Side-chain changes in a nanobody modelled against a Xanthomonadaceae PepSY domain-containing protein

The starting design is a 113-residue nanobody (VHH) that sits against a PepSY domain-containing protein from Xanthomonadaceae, using its framework as well as its CDR loops. All structures and outcomes described here are computed, and none has been checked by experiment.

Target sequence, possibly a single domain of the protein: MHETTNFDSAAWKSQRGAKPLDNQRGAMVPALANLISEGMPRADVIGVLGEPDSSDAAKGVDVYELGVSDAGIDEEYYEVRYQDGRVASRRWSRR

Starting nanobody: EVQLVESGGGVVQPGGSLRLSCVASRISIKDHFMAWYRQTPGNQRDWLATISPEGTPRYADSVKGRFTVSRDNAKNTVYLQMNSLRPEDTALYYCRDLTLGYWGQGTLVTVSS

Structure prediction before any mutation:
Amino acid sequence: MHETTNFDSAAWKSQRGAKPLDNQRGAMVPALANLISEGMPRADVIGVLGEPDSSDAAKGVDVYELGVSDAGIDEEYYEVRYQDGRVASRRWSRR
Amino acid sequence: EVQLVESGGGVVQPGGSLRLSCVASRISIKDHFMAWYRQTPGNQRDWLATISPEGTPRYADSVKGRFTVSRDNAKNTVYLQMNSLRPEDTALYYCRDLTLGYWGQGTLVTVSS
């Protein structure tokens, strides 16, 4: 049984703008599934995760850059989709 | 070890009130986002309320107007005042530190006639 205490808001926020090879957010993403919950207002998510690296207002999506995966080359992203200003879904993706 | 300990749960009749407390130890919560969740058997934990470090509350639609979240930073404590309780409010209630990701152990609320 793993401890569930590996998220740290200050550590997460400090990674904004980090170079992809230096960004350490990826290790914290497993904790976000239990932290960023459906129905939470965007203002609270921003309070916890800080400003997104990019946003698509037309699609209602905020994007947080995670850096390069442990496997090597692909940049990863954590996407938060909102509907009516509240979390509707979250997605961990690669490009 | 960091702990969040909820208390104040119990059995209450419909229309009644309860006040839940969540006391943190080994961390200070004064600069943290704190939240309340609840869970019924077989379901995910549902977000109910968040209170910002500055004291700004936000609520899920299902509890807005009936529940009030507050904090007392001097006591390192978060509260959930629950009024006009209904049978569907029966659940295990959890406190959470959203800034560091810790959960409390939960306190049971049963609303039953």
């Amino acid at each position: 049984m793993h401890e569930t205490t590996n998220f740290d808001s200050a550590a997460w926020k400090s990674q904004r703008g980090a170079k992809p090879l230096d960004n350490q957010r990826g290790a914290m993403v497993p904790a976000l599934a239990n932290l960023i919950s459906e129905g939470m207002p965007r203002a609270d998510v921003i309070g916890v995760l800080g400003e997104p690296d990019s946003s698509d207002a037309a699609k209602g999506v905020d994007v947080y850059e995670l850096g390069v995966s442990d496997a090597g080359i692909d940049e990863e992203y954590y996407e938060v989709r909102y509907q009516d200003g509240r979390v509707a879904s979250r997605r961990w993706s690669r490009r | 070890e960091v702990q969040l300990v909820e208390s104040g749960g119990g059995v209450v009749q419909p229309g009644g009130s309860l006040r839940l407390s969540c006391v943190a130890s080994r961390i200070s919560i004064k600069d943290h986002f704190m939240a309340w969740y609840r869970q019924t058997p077989g379901n995910q934990r549902d977000w109910l309320a968040t209170i910002s470090p500055e004291g700004t509350p936000r609520y899920a639609d299902s509890v807005k107007g009936r529940f009030t979240v507050s904090r007392d930073n001097a006591k390192n404590t978060v509260y959930l005042q629950m009024n006009s309780l209904r049978p569907e409010d029966t659940a295990l209630y959890y406190c959470r530190d959203l800034t560091l990701g810790y959960w409390g152990q939960g306190t049971l609320v049963t609303v039953s006639s």

Numbering runs sequentially along each chain and follows no antibody scheme. Binder F33 in CDR1 rests on target G47 and V48, which lie in a helix. In CDR2, T50 touches target D44, R58 forms a salt bridge with it, and the Y59 backbone hydrogen-bonds to target R86. In the framework, D61 pairs with that same arginine, W47 covers the target loop from G39 to P41, and Y37 hydrogen-bonds to the backbone of target L35. CDR3 residues R96, L98, T99 and L100 together reach target D8, S9, N34, L35 and V48.

Each candidate is made from the working design, the best-ranked sequence up to that point, and is compared with it. All changes are in the binder.

The first candidate is F33W+Y59E, altering the ring that lies on target G47 and V48 and the tyrosine whose backbone bonds to target R86. Computed binding goes down sharply. W33 keeps the old contacts, reaches target D44 and hydrogen-bonds to the G47 backbone, while E59 only grazes R86. The larger ring or the lost bond to R86 could be responsible, but the two cannot be separated. Neither change is kept.

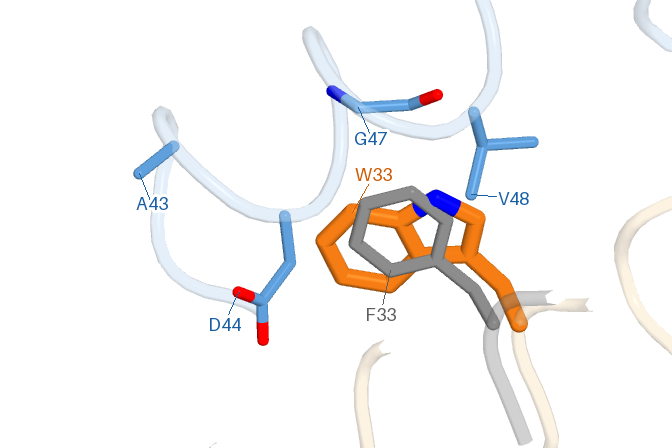
F33W near target A43, D44, G47 and V48, with the old side chain in gray, the new one in orange and target residues in blue. These views use one predicted model apiece and draw its polar contacts as dashes; the text counts only contacts that most of the models share.

D97N removes a negative charge from a CDR3 residue that has no consistent contact with the target. The candidate ranks worse and is set aside. N97 makes no lasting contact either, although binder K64 now lies near the like-charged target R86. The contacts do not clearly explain the loss; D97 may help shape its own loop.

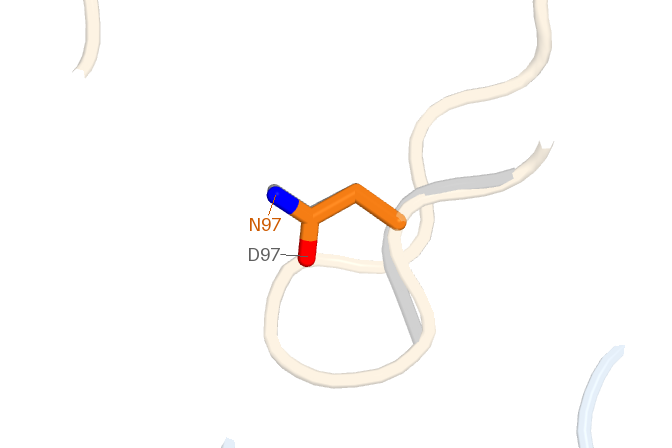
D97N, with no target residue near enough to be drawn.

T50R puts a long cationic side chain in place of the threonine touching target D44. This is predicted to destabilize the complex severely, and T50 stays. The model finds no reliable binding arrangement. Although an arginine could in principle pair with D44, it may not fit the space that threonine occupies.

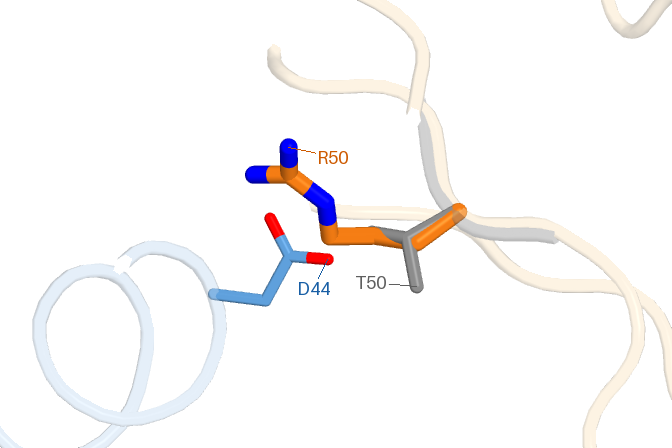
T50R beside target D44, with the variant laid onto the earlier design's pose.

Binder T99 lies against target S9, and their backbones share a hydrogen bond. T99V, which exchanges the hydroxyl for a methyl group, ranks far worse and is dropped. Its placement on the target is uncertain. Since the two side chains are similar in size and shape, the hydroxyl probably matters, perhaps by supporting the loop conformation that pairs the backbones.

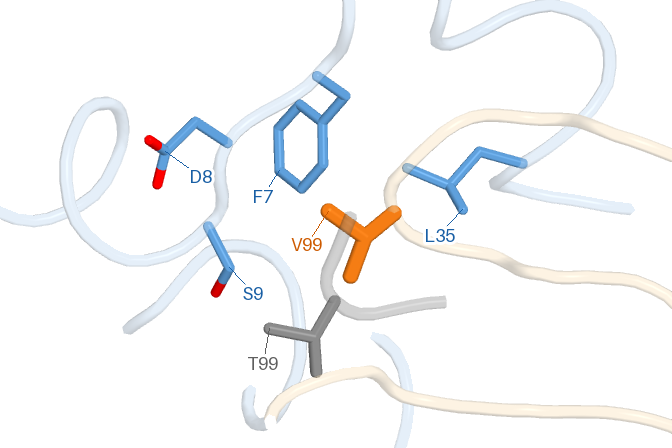
T99V with target F7, D8, S9 and L35.

F33Q replaces the aromatic ring over target G47 and V48 with a polar amide. It is predicted to diminish binding greatly, so F33 remains. No dependable docking emerges. Glycine and valine offer a largely nonpolar surface, which glutamine would be expected to cover poorly.

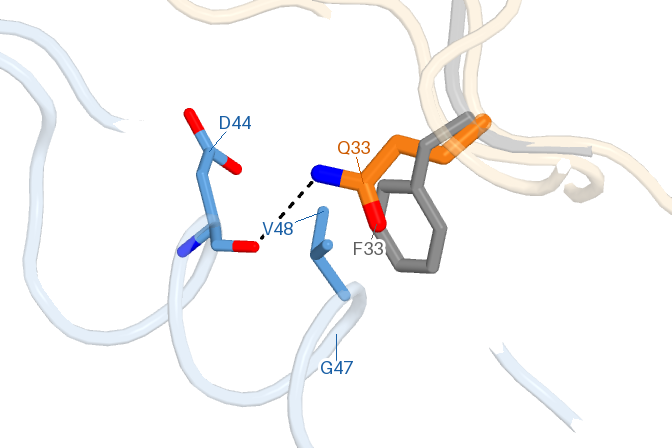
F33Q with target D44, G47 and V48.

Y59N+R96K changes the tyrosine bonded through its backbone to target R86, together with the arginine that touches target L35 and hydrogen-bonds to the N34 backbone. Computed binding falls steeply, and both changes are discarded. The complex is too uncertain for contacts to be read, and the loss cannot be assigned to either position.

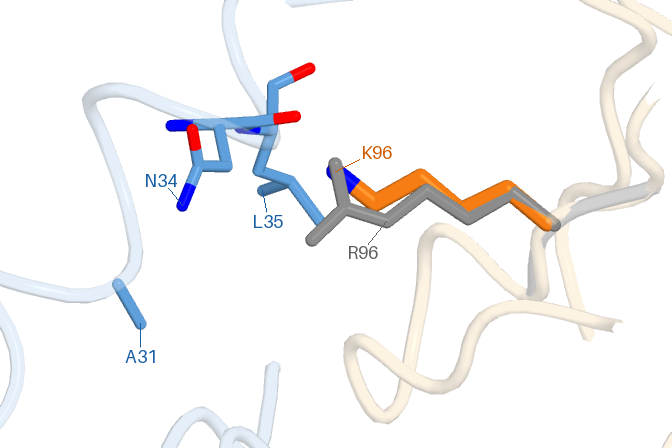
R96K with target A31, N34 and L35, the variant being laid onto the earlier design's pose.

In R58H, histidine replaces the arginine that lies against target P41 and D44 and forms a salt bridge with the latter. The candidate ranks better and becomes the working design. H58 touches both residues and hydrogen-bonds to D44, while binder W47 gains contact with target S37. A compact ring may sit well beside the proline, and a hydrogen bond appears sufficient for the aspartate.

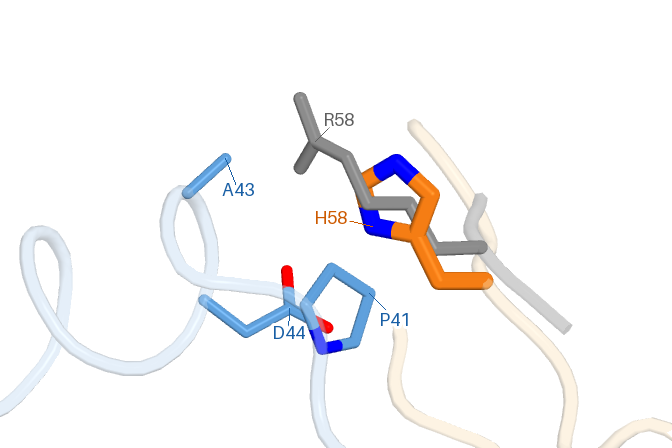
R58H with target P41, A43 and D44.

T50V substitutes a nonpolar side chain of similar size for the threonine against target D44. The predicted complex is strongly destabilized, and the change is rejected. As with arginine, the model cannot settle on a binding position. The two results suggest that this site needs both small size and polarity, as would suit close approach to a carboxylate.

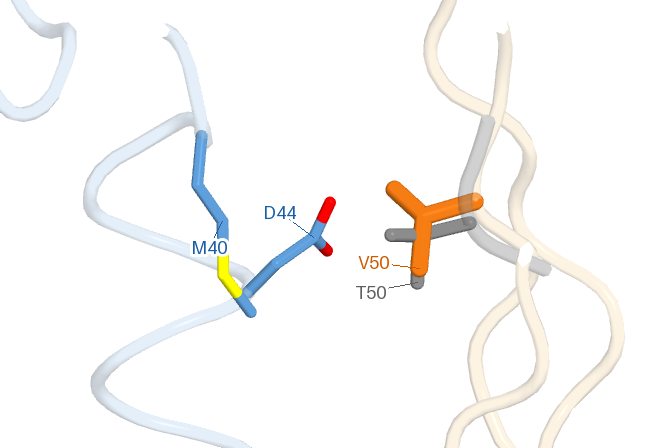
T50V with target M40 and D44.

T99S removes a methyl group from the threonine that touches target S9 and pairs with its backbone. The change is predicted to boost binding and is carried forward alongside H58. S99 keeps the backbone hydrogen bond without otherwise pressing on S9, and binder L98 now reaches target M40. Taken with the valine result, this suggests that the hydroxyl is useful and that the methyl may slightly crowd the site.

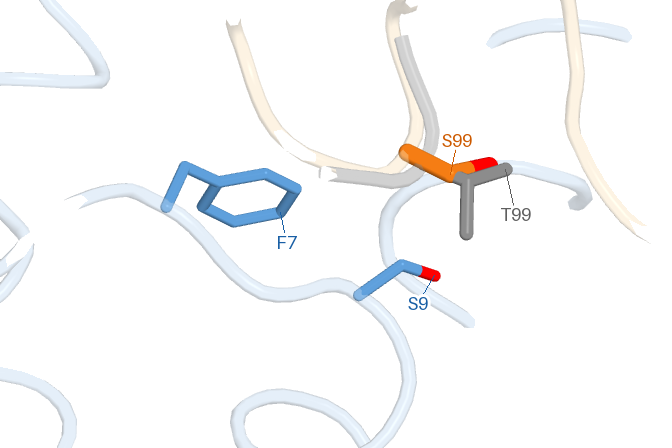
T99S with target F7 and S9.

R96L+L100R makes two changes in CDR3. In the working design, R96 touches target N34 and L35 and hydrogen-bonds to both the side chain and the backbone of N34, while L100 lies against target D8. Computed binding goes up, and both changes join the working design. L96 keeps only the L35 contact, and R100 forms a salt bridge with D8 and a backbone hydrogen bond to target N6. Binder W103 gains contact with N34, whereas the W47 contact with S37 and the L98 contact with M40 disappear. Leucine against leucine and arginine against aspartate are both plausible matches, though the gain can be credited only to the pair.

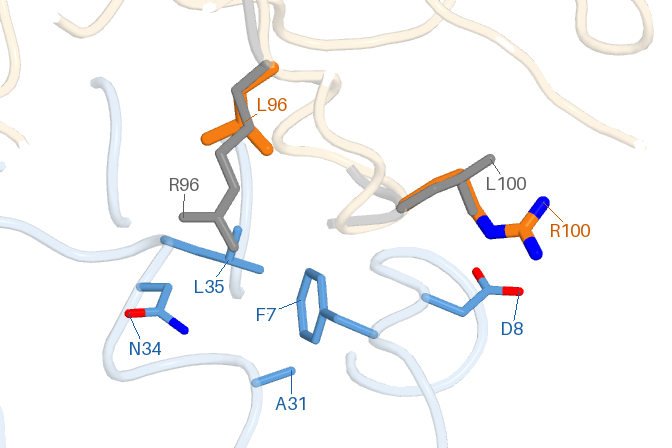
R96L+L100R with target F7, D8, A31, N34 and L35.

H58R returns arginine to the position where histidine touches target P41 and hydrogen-bonds to D44. The ranking is essentially unchanged, so H58 is retained. R58 touches both residues and restores the salt bridge. Histidine's earlier advantage therefore seems to depend on the rest of the sequence, for reasons the contacts do not reveal.

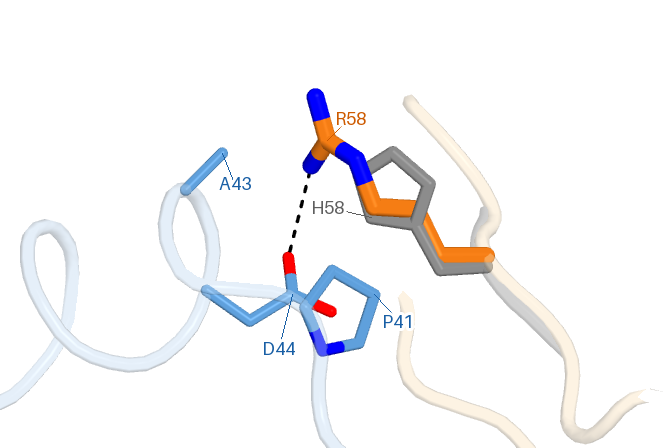
H58R with target P41, A43 and D44.

G101S adds a small side chain to a CDR3 glycine that only brushes target N6, F7 and L35. Computed binding holds about level, and glycine stays. S101 rests against L35, so there appears to be room for it, but a small polar group probably gains little from a leucine.

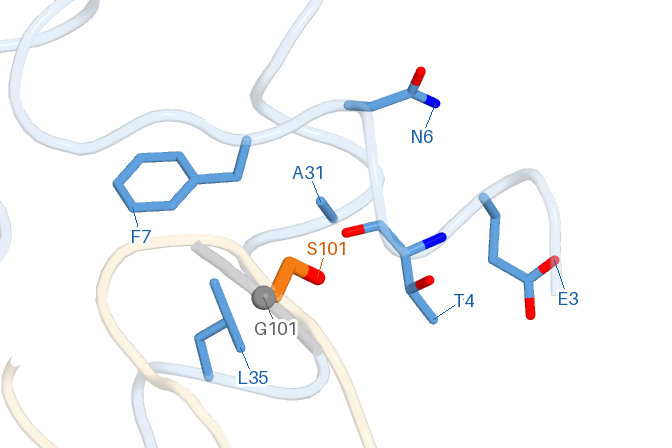
G101S with target E3, T4, N6, F7, A31 and L35.

F33L+R100Y replaces the ring on target G47 and V48, along with the arginine that engages target D8 and N6. This candidate is predicted to diminish binding and is not adopted. L33 preserves the contacts of phenylalanine, and binder T50 gains a hydrogen bond to target D44. Y100 still touches D8 but loses both the salt bridge and the bond to N6. These losses are a likely cause, although the smaller side chain at position 33 may also contribute.

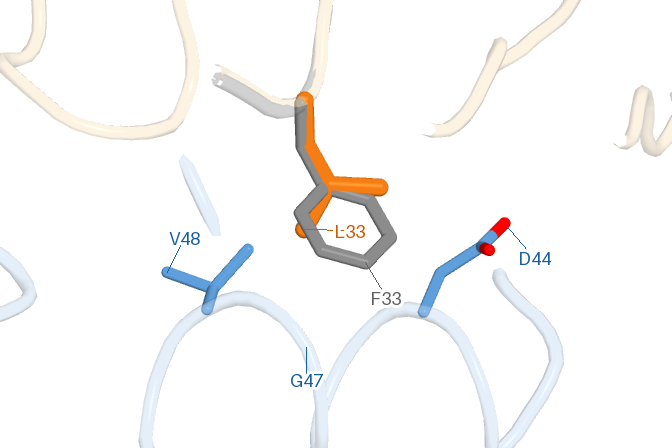
F33L with target D44, G47 and V48.

F33K places a positive charge where phenylalanine covers target G47 and V48. It ranks worse, leaving the working design as it is. K33 abandons those residues for a salt bridge with target D44, to which binder T50 also hydrogen-bonds. The new polar interactions apparently fail to repay the loss of nonpolar cover, in line with the glutamine result.

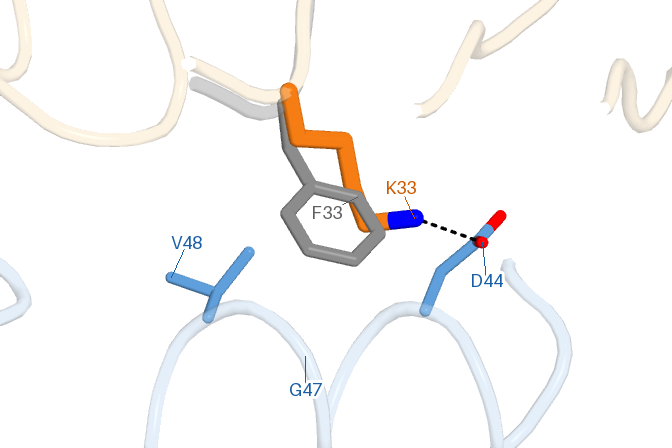
F33K with target D44, G47 and V48.

F33M+R100K again alters the residue over target G47 and V48 and the one bonded to target D8 and N6. The pair is predicted to leave the complex about as stable as before and is not carried forward. M33 covers G47 and V48 and extends to D44. K100 keeps the D8 salt bridge without the N6 bond, and binder L96 loses contact with target L35. Retaining nonpolar cover at one site and positive charge at the other may explain the tolerance.

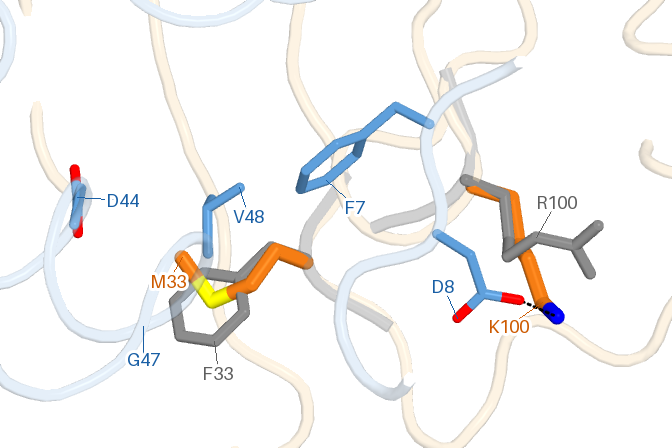
F33M+R100K with target F7, D8, D44, G47 and V48.

G101Q introduces a longer polar side chain at the glycine that skims target N6, F7 and L35. The candidate ranks about the same, and G101 is kept. Q101 lies against all of these and target A31, and hydrogen-bonds to the F7 backbone. Binder W47 regains target S37, but Y37 loses its bond to the L35 backbone and W103 leaves N34. The gains and losses may simply cancel.

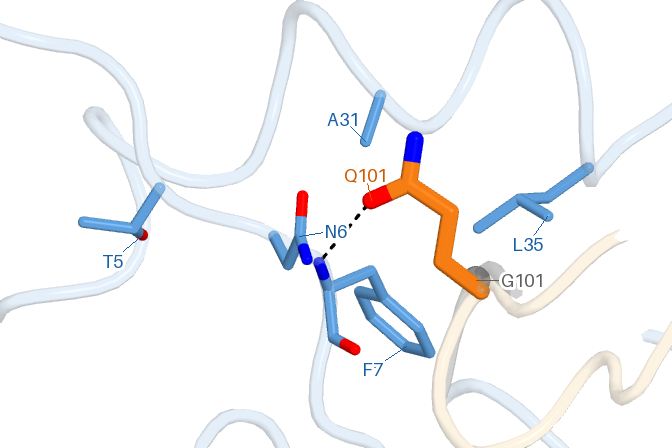
G101Q with target T5, N6, F7, A31 and L35.

L98F enlarges the leucine that touches target L35 and V48. Computed binding shows no clear shift, so L98 remains. F98 holds both contacts and adds target I36 and M40. This nonpolar patch seems to accommodate a ring, but the contacts do not explain why the wider coverage brings no benefit.

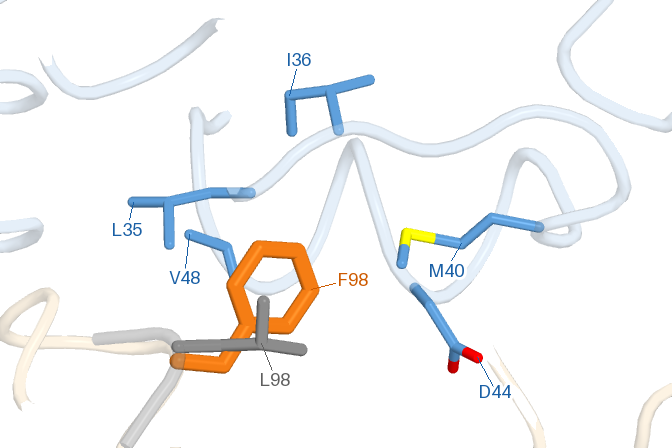
L98F with target L35, I36, M40, D44 and V48.

R100K on its own swaps the cationic group at the residue that forms a salt bridge with target D8 and a backbone hydrogen bond to N6. The predicted effect is neutral, and arginine is retained. K100 preserves both interactions, suggesting that positive charge matters more here than the particular group that carries it.

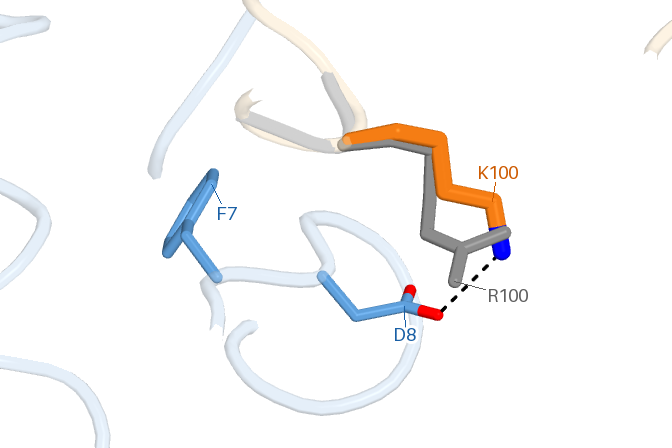
R100K with target F7 and D8.

The best design overall carries R58H+R96L+T99S+L100R. It ranks far better than the starting design, and its interface is predicted with confidence.

Final nanobody: EVQLVESGGGVVQPGGSLRLSCVASRISIKDHFMAWYRQTPGNQRDWLATISPEGTPHYADSVKGRFTVSRDNAKNTVYLQMNSLRPEDTALYYCLDLSRGYWGQGTLVTVSS

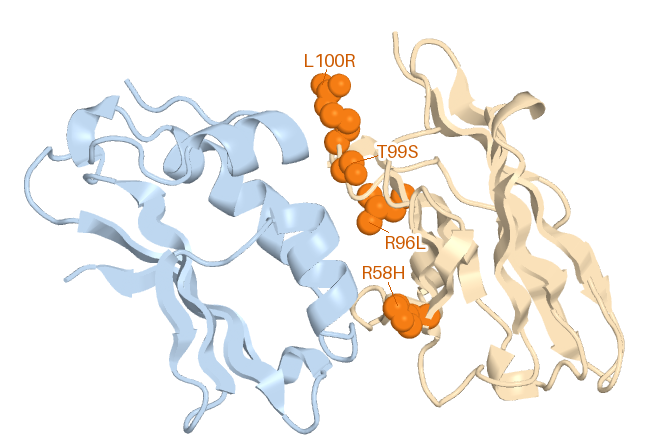
The whole final complex, with the target in pale blue, the binder in pale orange and the side chains that differ from the start as orange spheres.

For this target, the predictions favor nonpolar cover over its helical residues L35, G47 and V48. Phenylalanine at binder position 33 serves G47 and V48, and methionine is tolerated there in combination with K100. Leucine or phenylalanine at position 98 spans L35 and V48, with L96 beside L35.

The target's acidic residues favor particular polar partners. D44 is well served by the small threonine at binder position 50 and by histidine or arginine at 58, while D8 suits arginine or lysine at 100. Serine is the preferred residue at 99, where the binder backbone pairs with target S9. Binder Y37, W47, Y59, D61 and W103 complete the modelled interface, though none was changed on its own.

The predictions argue against glutamine or lysine at position 33, arginine or valine at 50, valine at 99 and asparagine at 97, even though that last position has no steady contact with the target. Both candidates that replace Y59 rank far worse, but each carries a second change. Extra contacts from positions 98 and 101 bring no computed gain, and a new salt bridge from position 33 does not make up for uncovering the nonpolar surface.